# Tuning an antibody Fv against a Fur family regulator from Siphonobacter

The surface this antibody covers is a largely helical patch on a Fur family transcriptional regulator from Siphonobacter. It offers aromatic and aliphatic side chains alongside a glutamate and several positively charged residues.

Target sequence: MMYKTESKDSKDTLSITERIRAYGTRHGIRHSPKRNAVAMVLEKATRAMDAEQVWLQLKQERVRISIGAVYLSLNWLVKAQLAQKKIREDRKAVFERM

Starting Fv: VH: QVQLQESGPGLVKPSETLSLTCTVSGFSVSGNYLHWVRQAPGKGLEWLGVISSSGTINYNTPFTSRLTISVDTSKNQFSLKLSSVTAADTAVYYCARARFMAFDHWGQGTLVTVSS VL: EIVLTQSPDFQSVTPKEKVTITCRASQSVDDDLHWYQQKPDQSPKLLIKHTSILDSGIPSRFSGSGSGTDFTLTINSLEAEDAATYYCQQSETPPYTFGQGTKLEIK

Folding the sequences together gives this model.
Amino acid sequence: MMYKTESKDSKDTLSITERIRAYGTRHGIRHSPKRNAVAMVLEKATRAMDAEQVWLQLKQERVRISIGAVYLSLNWLVKAQLAQKKIREDRKAVFERM
Amino acid sequence: QVQLQESGPGLVKPSETLSLTCTVSGFSVSGNYLHWVRQAPGKGLEWLGVISSSGTINYNTPFTSRLTISVDTSKNQFSLKLSSVTAADTAVYYCARARFMAFDHWGQGTLVTVSS
Amino acid sequence: EIVLTQSPDFQSVTPKEKVTITCRASQSVDDDLHWYQQKPDQSPKLLIKHTSILDSGIPSRFSGSGSGTDFTLTINSLEAEDAATYYCQQSETPPYTFGQGTKLEIK
């Protein structure tokens, strides 16, 4: 019965960390501190960010994360429909929360 | 096809302003991290400053009062002005692009000599 | 500011030999340490970024290692075209700084 929770409430009112937890619970996936950190950067962002901007923001917050882990986290968030990926005219991939 | 090219006068008199322009192609000055670096003859490399992808500018501390970095998006250029120059400012000046804070593309460099 | 000290300042080397250049930081730079090659009358060229990642198109004879304050650039089998000056650079803490350089010459 409870698996039919209103997606509007979950999507519109929950923090990205809560939405990650909900997604992980439904798919049997453990939380990742590095993935959560990437997600928080996108949640706070006022515009779409490329992977370099995400990496630099995390470096400024003193979160140790490899360039590869930033890409893996961003791609995971897109697959989970918690972020969207756009390709700009200069062919740069940018990401923003959904 | 990424290219950066410095241009400007090769000779500047002491106390005057050194002015250089970096013209870029293969990418936009907007949304990129663009730096100035210099190298005195026979010496090592010295970072001067950056304009970030958001347009924020940061200078190396000794240059804060003399250095201005600016951008002209319509010409796809960014520029350096260094005021009150002395012989110590004689150097090859490079513009460079950074990716993940490593300088992956450099201009050819231009020698500026400060002399009477 | 963070001072980077390279060793040696100069080295004359026979082709095919292994070359090791060190860079020591006055305080930790984590893995934010990069290596550049500069040939005479040319601009610097990025070799290795973030301690150990080869830049695109760089030959696999180049490698980097280290962490924190002690870093090494290695050329496993020196070739004639590797005669150049090599610089380390840190990007952990502004102002970004370079080592004084290591000049390699071919015997």

Numbering runs sequentially along each chain and follows no antibody scheme. All structures and outcomes here are computed, with each effect taken from how a predicted interface scores, and none is confirmed by experiment.

At the start, heavy-chain CDR-H3 lies against the target around Trp55, while acidic light-chain residues pair with the target's Lys59 and Arg64. Each trial is built on and compared with the reference, meaning the best design so far.

## 1. Heavy-chain Arg99Asp and Phe103Leu, light-chain Glu92Asp

Heavy-chain Arg99 sits near the target's similarly charged Lys92, heavy-chain Phe103 has no consistent target contact, and light-chain Glu92 forms a salt bridge with the target's Lys59. Together, the swaps are predicted to diminish binding greatly.

The model cannot place this variant reliably, leaving no new contacts to interpret. Heavy-chain Asp99 might repel the target's nearby Glu52, but no swap is isolated here.

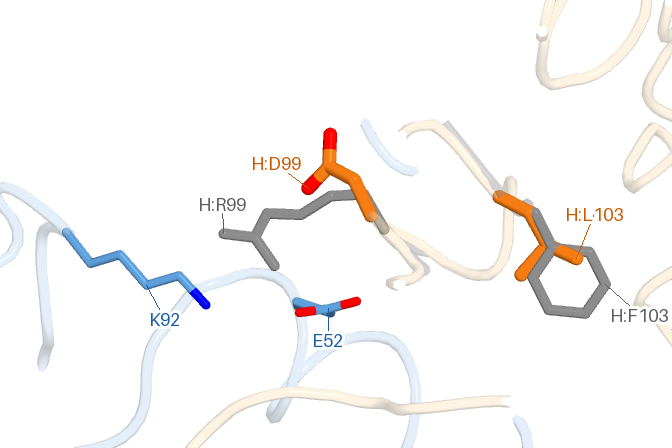
Heavy-chain Arg99Asp and Phe103Leu with the target's Glu52 and Lys92, with old side chains in gray, new ones in orange and target residues in blue. Only one of the repeated predictions is pictured each time, with dashes for its possible hydrogen bonds; the discussion ignores those that don't recur across predictions.

## 2. Heavy-chain Ser53Tyr, light-chain Asp32Asn

Heavy-chain Ser53 in CDR-H2 grazes the target's Gln53, and light-chain Asp32 in CDR-L1 makes a salt bridge to the target's Lys59. With both replaced, predicted binding is essentially unchanged, and the reference stays.

The tyrosine rests against Gln53, while the asparagine only brushes the target's Trp55 and Lys59. Added packing may offset the lost charge pair, or neither may matter much.

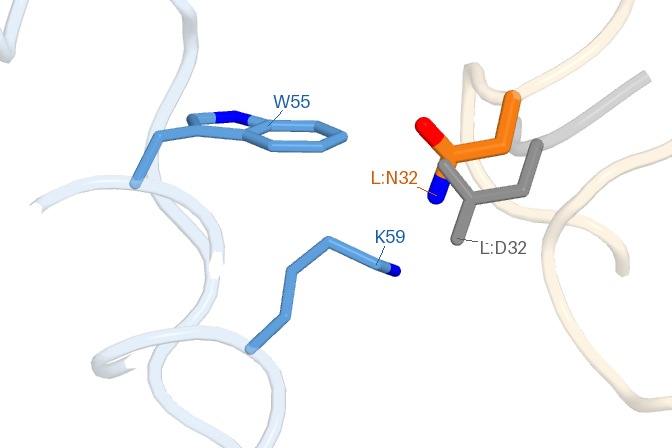
Light-chain Asp32Asn beside the target's Trp55 and Lys59.

## 3. Heavy-chain Asn32Tyr, light-chain His50Arg

Heavy-chain Asn32 just reaches the target's Lys92, whereas light-chain His50 in CDR-L2 lies against the target's Trp55 and Ile67. This variant is far inferior by the score.

No dependable binding arrangement emerges. A long, charged arginine plausibly suits that nonpolar surface less than a compact ring does, although the bulky tyrosine could also contribute.

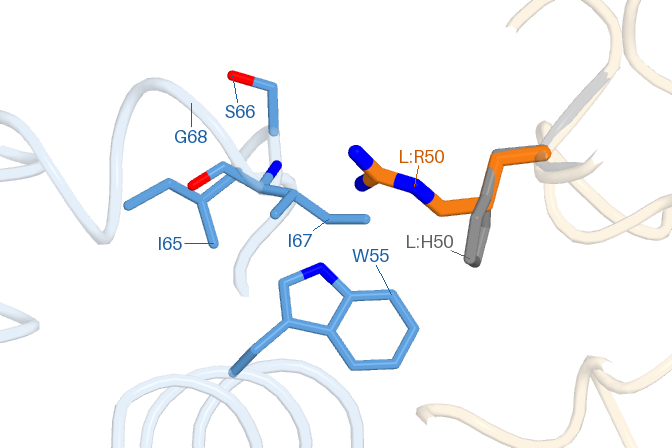
Light-chain His50Arg, overlaid on the reference pose, with the target's Trp55 and Ile65 through Gly68.

## 4. Heavy-chain Ala98Ser and Arg99His, light-chain Asp32Asn

In CDR-H3, heavy-chain Ala98 lightly touches the target's Glu52 and heavy-chain Arg99 lies near its Lys92. Light-chain Asp32 pairs with the target's Lys59. The variant is predicted to bind about as well as the reference and is not kept.

Ser98 makes no lasting contact, and His99 skims Glu52. Asn32 loses the salt bridge and leans on the target's Trp55, which heavy-chain Met101 no longer packs against. Relief of charge repulsion may be balancing those losses.

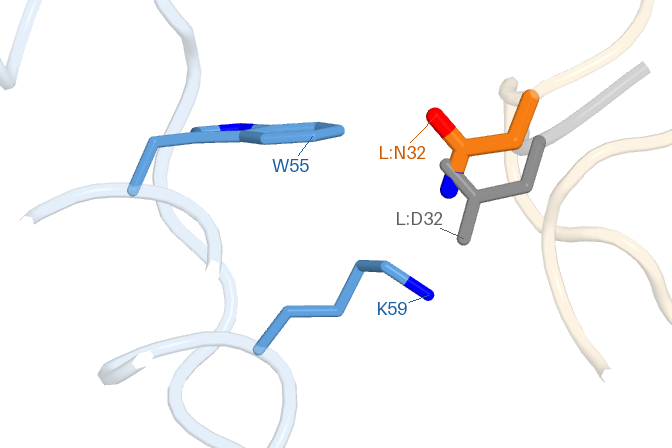
Light-chain Asp32Asn with the target's Trp55 and Lys59.

## 5. Heavy-chain Gly31Glu, Arg99Ser and Phe100Tyr

Heavy-chain Gly31 makes a backbone hydrogen bond to the target's Lys92, which is also near heavy-chain Arg99. Heavy-chain Phe100 nestles among the target's Ala51, Glu52, Trp55, Ile67 and Tyr71, its backbone hydrogen-bonded to Glu52. The combination is predicted to destabilize the complex severely.

The antibody's placement becomes uncertain. Losing glycine could strain CDR-H1, or the added hydroxyl could be hard to accommodate, but this trial cannot separate the causes.

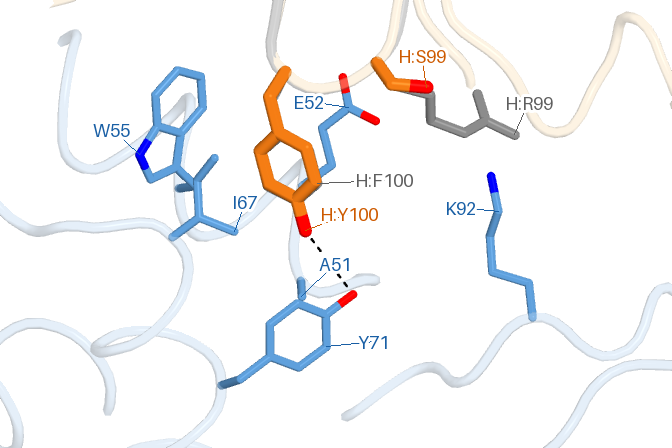
Heavy-chain Phe100Tyr and Arg99Ser with the target's Ala51, Glu52, Trp55, Ile67, Tyr71 and Lys92.

## 6. Heavy-chain Phe100Val

This swap alone replaces the ring lying among the target's Ala51, Glu52, Trp55, Ile67 and Tyr71. The variant is predicted to bind far worse.

The model finds no convincing way to dock it. Valine is hydrophobic but short and branched, so it probably cannot span the surface that phenylalanine covers.

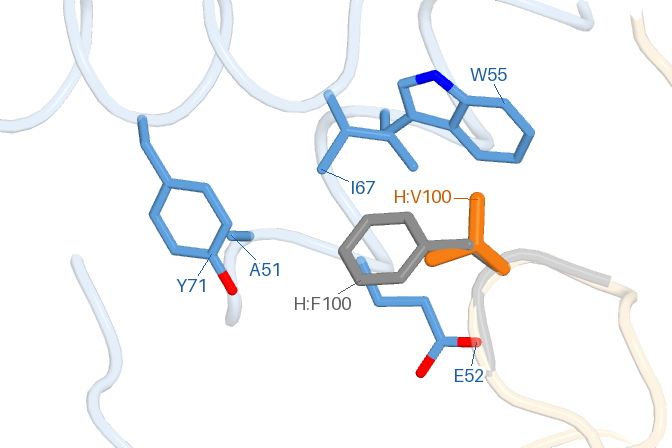
Heavy-chain Phe100Val, overlaid on the reference pose, among the target's Ala51, Glu52, Trp55, Ile67 and Tyr71.

## 7. Light-chain His50Ser

Light-chain His50, which rests on the target's Trp55 and Ile67, becomes a small polar residue. That is predicted to diminish binding sharply.

The resulting complex is too uncertain to read. Since this is a lone swap, the position clearly matters, most likely because the flat ring supplies packing that serine cannot.

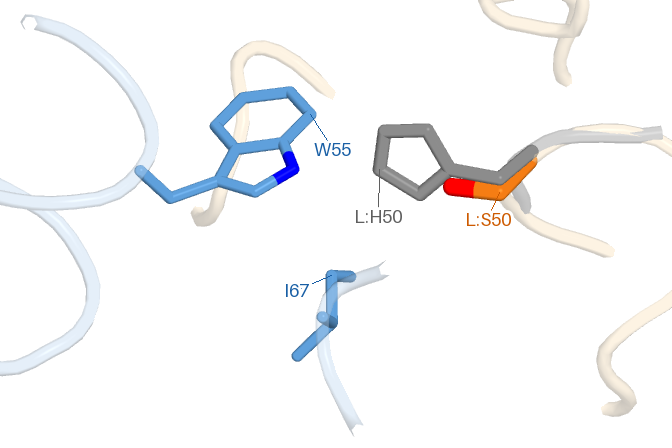
Light-chain His50Ser, overlaid on the reference pose, beside the target's Trp55 and Ile67.

## 8. Heavy-chain Tyr33His and Phe100Arg, light-chain His50Gly

Heavy-chain Tyr33 in CDR-H1 contacts the target's Glu52 and Leu56, while heavy-chain Phe100 and light-chain His50 share its Trp55 and Ile67. By the score, the result is greatly inferior.

There is no trustworthy geometry to inspect. Removing both rings from the same nonpolar patch is a likely cause, and the part played by Tyr33His is unknown.

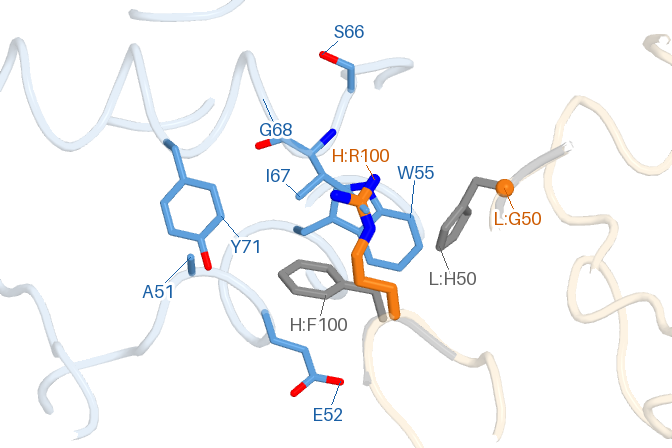
Heavy-chain Phe100Arg and light-chain His50Gly, overlaid on the reference pose, with target residues including Trp55, Ile67 and Tyr71.

## 9. Heavy-chain Ala98Val

Heavy-chain Ala98 makes only glancing contact with the target's Glu52. Enlarging it to valine is predicted to destabilize the complex substantially.

The Fv no longer settles into a reliable position, which that faint original contact does not explain. Serine was tolerated in trial 4, so valine's branching may crowd CDR-H3 and disturb its shape.

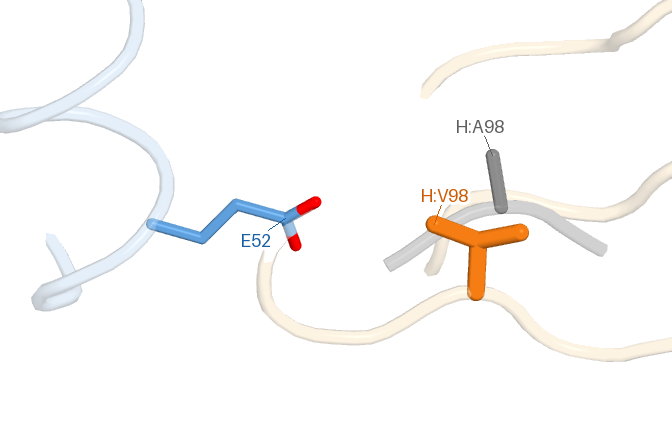
Heavy-chain Ala98Val near the target's Glu52.

## 10. Heavy-chain Phe100Arg

Arginine now replaces heavy-chain Phe100 with no accompanying swap, at the site formed by the target's Ala51, Glu52, Trp55, Ile67 and Tyr71. Binding is predicted to be much worse.

No credible complex results. Although Glu52 offers a possible partner, the site is largely nonpolar. Taken with valine, this suggests a need for both aromatic bulk and a lack of charge.

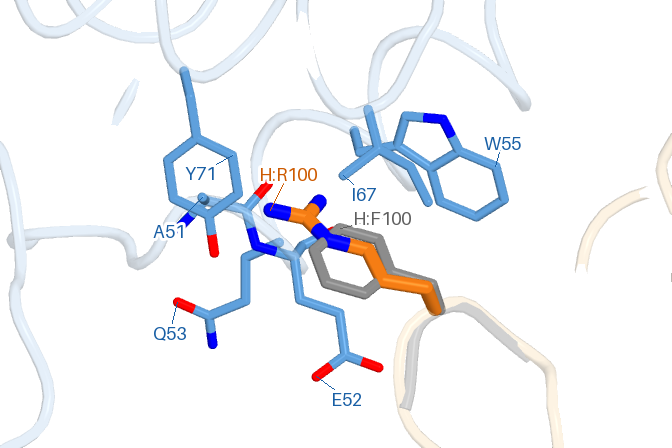
Heavy-chain Phe100Arg, overlaid on the reference pose, with the target's Ala51, Glu52, Gln53, Trp55, Ile67 and Tyr71.

## 11. Heavy-chain Ala98Ser and Arg99His, light-chain Glu92Asp

Heavy-chain Ala98 grazes the target's Glu52, heavy-chain Arg99 neighbours its Lys92, and light-chain Glu92 in CDR-L3 pairs with its Lys59. These swaps are predicted to boost binding, and all three enter the new reference.

Ser98 and His99 both touch Glu52 lightly, and the shorter Asp92 preserves the salt bridge. Removing a positive charge near Lys92 may help. Trial 4 had the same heavy-chain swaps without a gain, so the difference lies in the light chain: retaining Asp32, introducing Asp92, or both.

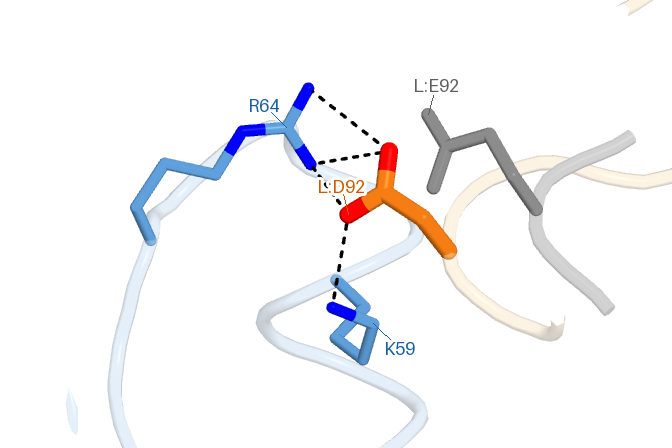
Light-chain Glu92Asp with the target's Lys59 and Arg64.

## 12. Heavy-chain His99Asp, light-chain Asp32Asn

Heavy-chain His99 brushes the target's Glu52, and light-chain Asp32 now lies against the target's Trp55 as well as pairing with its Lys59. The variant is predicted to bind far worse than the reference.

Its placement is unresolved. Asp32Asn appeared in two neutral trials, whereas both variants with heavy-chain Asp99 fare badly. That points toward repulsion from Glu52, though Asp99 has not been tested alone.

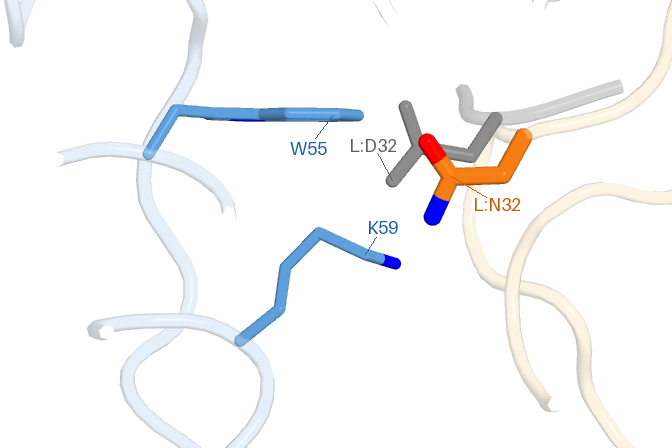
Light-chain Asp32Asn next to the target's Trp55 and Lys59.

## 13. Heavy-chain Tyr33Leu, light-chain Tyr96Leu

Heavy-chain Tyr33 lies across the target's Glu52 and Leu56, while light-chain Tyr96 has no persistent target contact. Exchanging both for leucine is far inferior by the score.

Leu33 keeps Glu52 but loses Leu56, Leu96 still has no steady partner, and the antibody shifts on the target. Reduced packing is one possible reason. Another is that light-chain Tyr96 supports the binding loops from within the Fv.

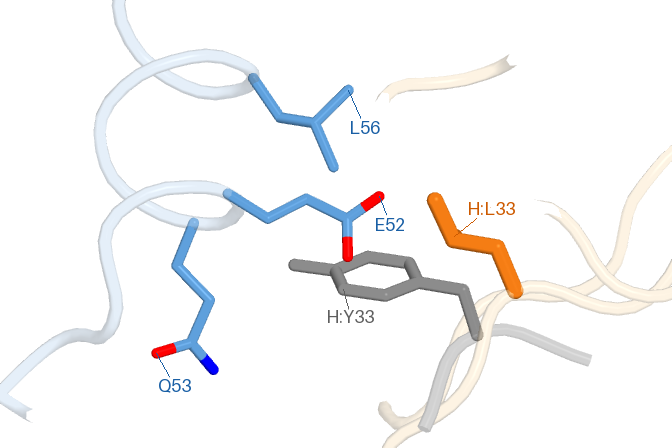
Heavy-chain Tyr33Leu with the target's Glu52, Gln53 and Leu56.

## 14. Heavy-chain Ser52Arg and Phe103Leu

Neither heavy-chain Ser52 in CDR-H2 nor heavy-chain Phe103 in CDR-H3 engages the target consistently. The double swap is superior by the score and becomes the reference.

Neither new side chain makes a steady contact, so the contacts do not explain the gain. Leu103 is at least acceptable here, making it a less likely culprit in trial 1.

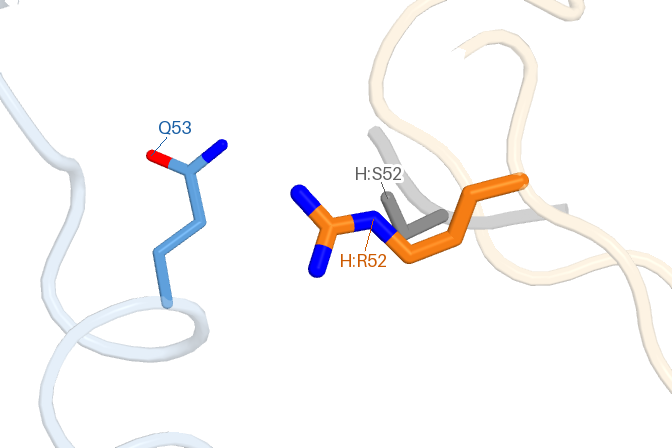
Heavy-chain Ser52Arg near the target's Gln53.

## 15. Heavy-chain Ser54Gly

Heavy-chain Ser54, also in CDR-H2, has no regular partner on the target. Glycine here is predicted to stabilize the complex, and the swap is carried forward.

Gly54 itself only skims the target's Arg47. However, heavy-chain Arg52 now forms a salt bridge with the target's Asp50, and both hydrogen-bonds to and packs against its Gln53. Glycine allows backbone angles that other residues disfavor, which may let the loop bring the arginine into position.

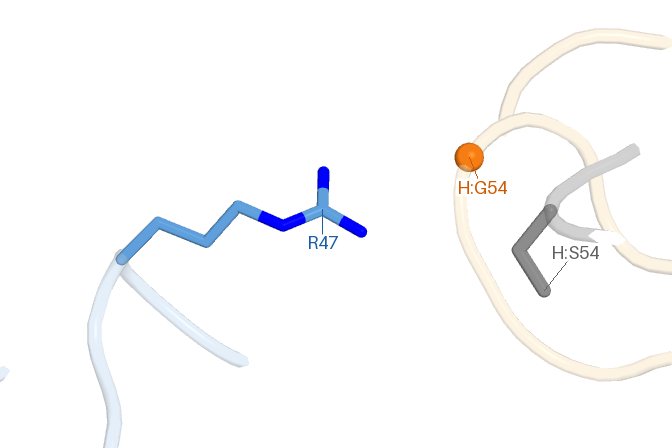
Heavy-chain Ser54Gly beside the target's Arg47.

## 16. Heavy-chain Phe100Tyr, light-chain Ser28Asp

Heavy-chain Phe100 still sits among the target's Ala51, Glu52, Trp55, Ile67 and Tyr71, while light-chain Ser28 makes no sustained contact. The variant is about level by the score, so neither swap is kept.

Tyr100 retains the backbone hydrogen bond and most of the packing. It trades packing against Tyr71 for a hydrogen bond and adds another to the backbone of Glu52. Asp28 gains a salt bridge to the target's Arg64. These polar contacts may only repay the cost of displacing water. Tyrosine's tolerance here suggests that the other swaps contributed in trial 5, though the background differs.

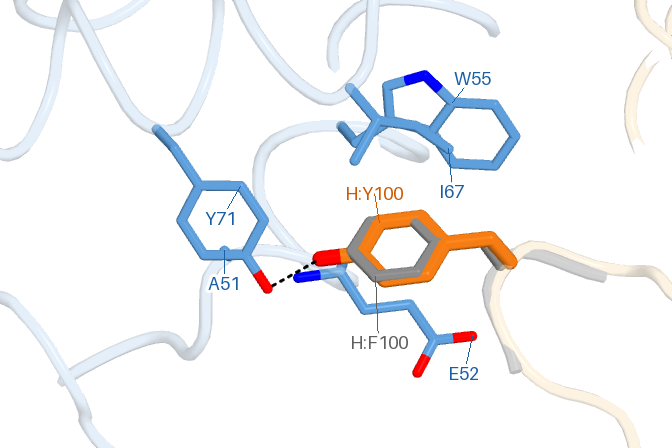
Heavy-chain Phe100Tyr among the target's Ala51, Glu52, Trp55, Ile67 and Tyr71.

## 17. Heavy-chain Arg52Lys, light-chain Asp30Glu

Heavy-chain Arg52 engages the target's Asp50 and Gln53, close to its positively charged Arg88 and Lys92. Light-chain Asp30 packs against the target's Arg64 and forms a salt bridge with it. Both swaps conserve charge. The variant is predicted to bind worse and is dropped.

Glu30 preserves the Arg64 contacts, but Lys52 loses Asp50 and scarcely reaches Gln53. The lysine is therefore the likelier cause, since it lacks arginine's broad, hydrogen-bonding guanidinium group.

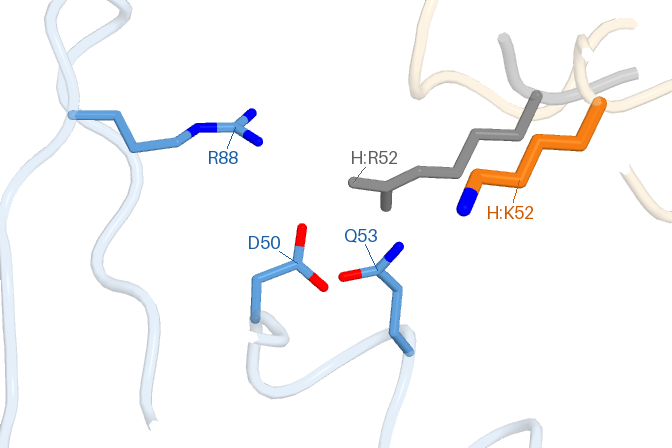
Heavy-chain Arg52Lys with the target's Asp50, Gln53 and Arg88.

## The best design and what the target favors

The best design comes from trial 15. It carries heavy-chain Ser52Arg, Ser54Gly, Ala98Ser, Arg99His and Phe103Leu, plus light-chain Glu92Asp. It is predicted to bind far better than the starting Fv, with a confidently modelled interface.

Final Fv: VH: QVQLQESGPGLVKPSETLSLTCTVSGFSVSGNYLHWVRQAPGKGLEWLGVIRSGGTINYNTPFTSRLTISVDTSKNQFSLKLSSVTAADTAVYYCARSHFMALDHWGQGTLVTVSS VL: EIVLTQSPDFQSVTPKEKVTITCRASQSVDDDLHWYQQKPDQSPKLLIKHTSILDSGIPSRFSGSGSGTDFTLTINSLEAEDAATYYCQQSDTPPYTFGQGTKLEIK

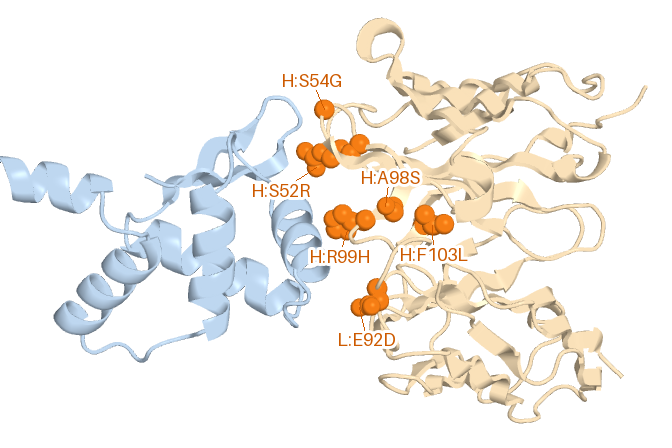
The whole final complex, with the target in pale blue, the binder in pale orange and side chains that differ from the start as orange spheres.

The predictions favor rings over the target's nonpolar patch. Heavy-chain Phe100 and light-chain His50 cover the target's Trp55 and Ile67, while heavy-chain Tyr33 and Met101 cover its Leu56. Tyrosine also appears acceptable at heavy-chain 100.

Around that patch, they favor complementary charges. Light-chain Asp30 pairs with the target's Arg64, light-chain Asp32 with its Lys59, and light-chain Asp92 with its Lys59 and Arg62, which also hydrogen-bonds to light-chain Thr93. Heavy-chain Arg52 reaches the target's Asp50 and Gln53 once heavy-chain 54 is glycine, and the backbone of heavy-chain Gly31 holds the target's Lys92.

The predictions argue against valine or arginine at heavy-chain 100, removing the ring at light-chain 50, and valine at heavy-chain 98. More tentatively, because these swaps came in combinations, they disfavor aspartate at heavy-chain 99, leucine at heavy-chain 33, and lysine in place of heavy-chain Arg52.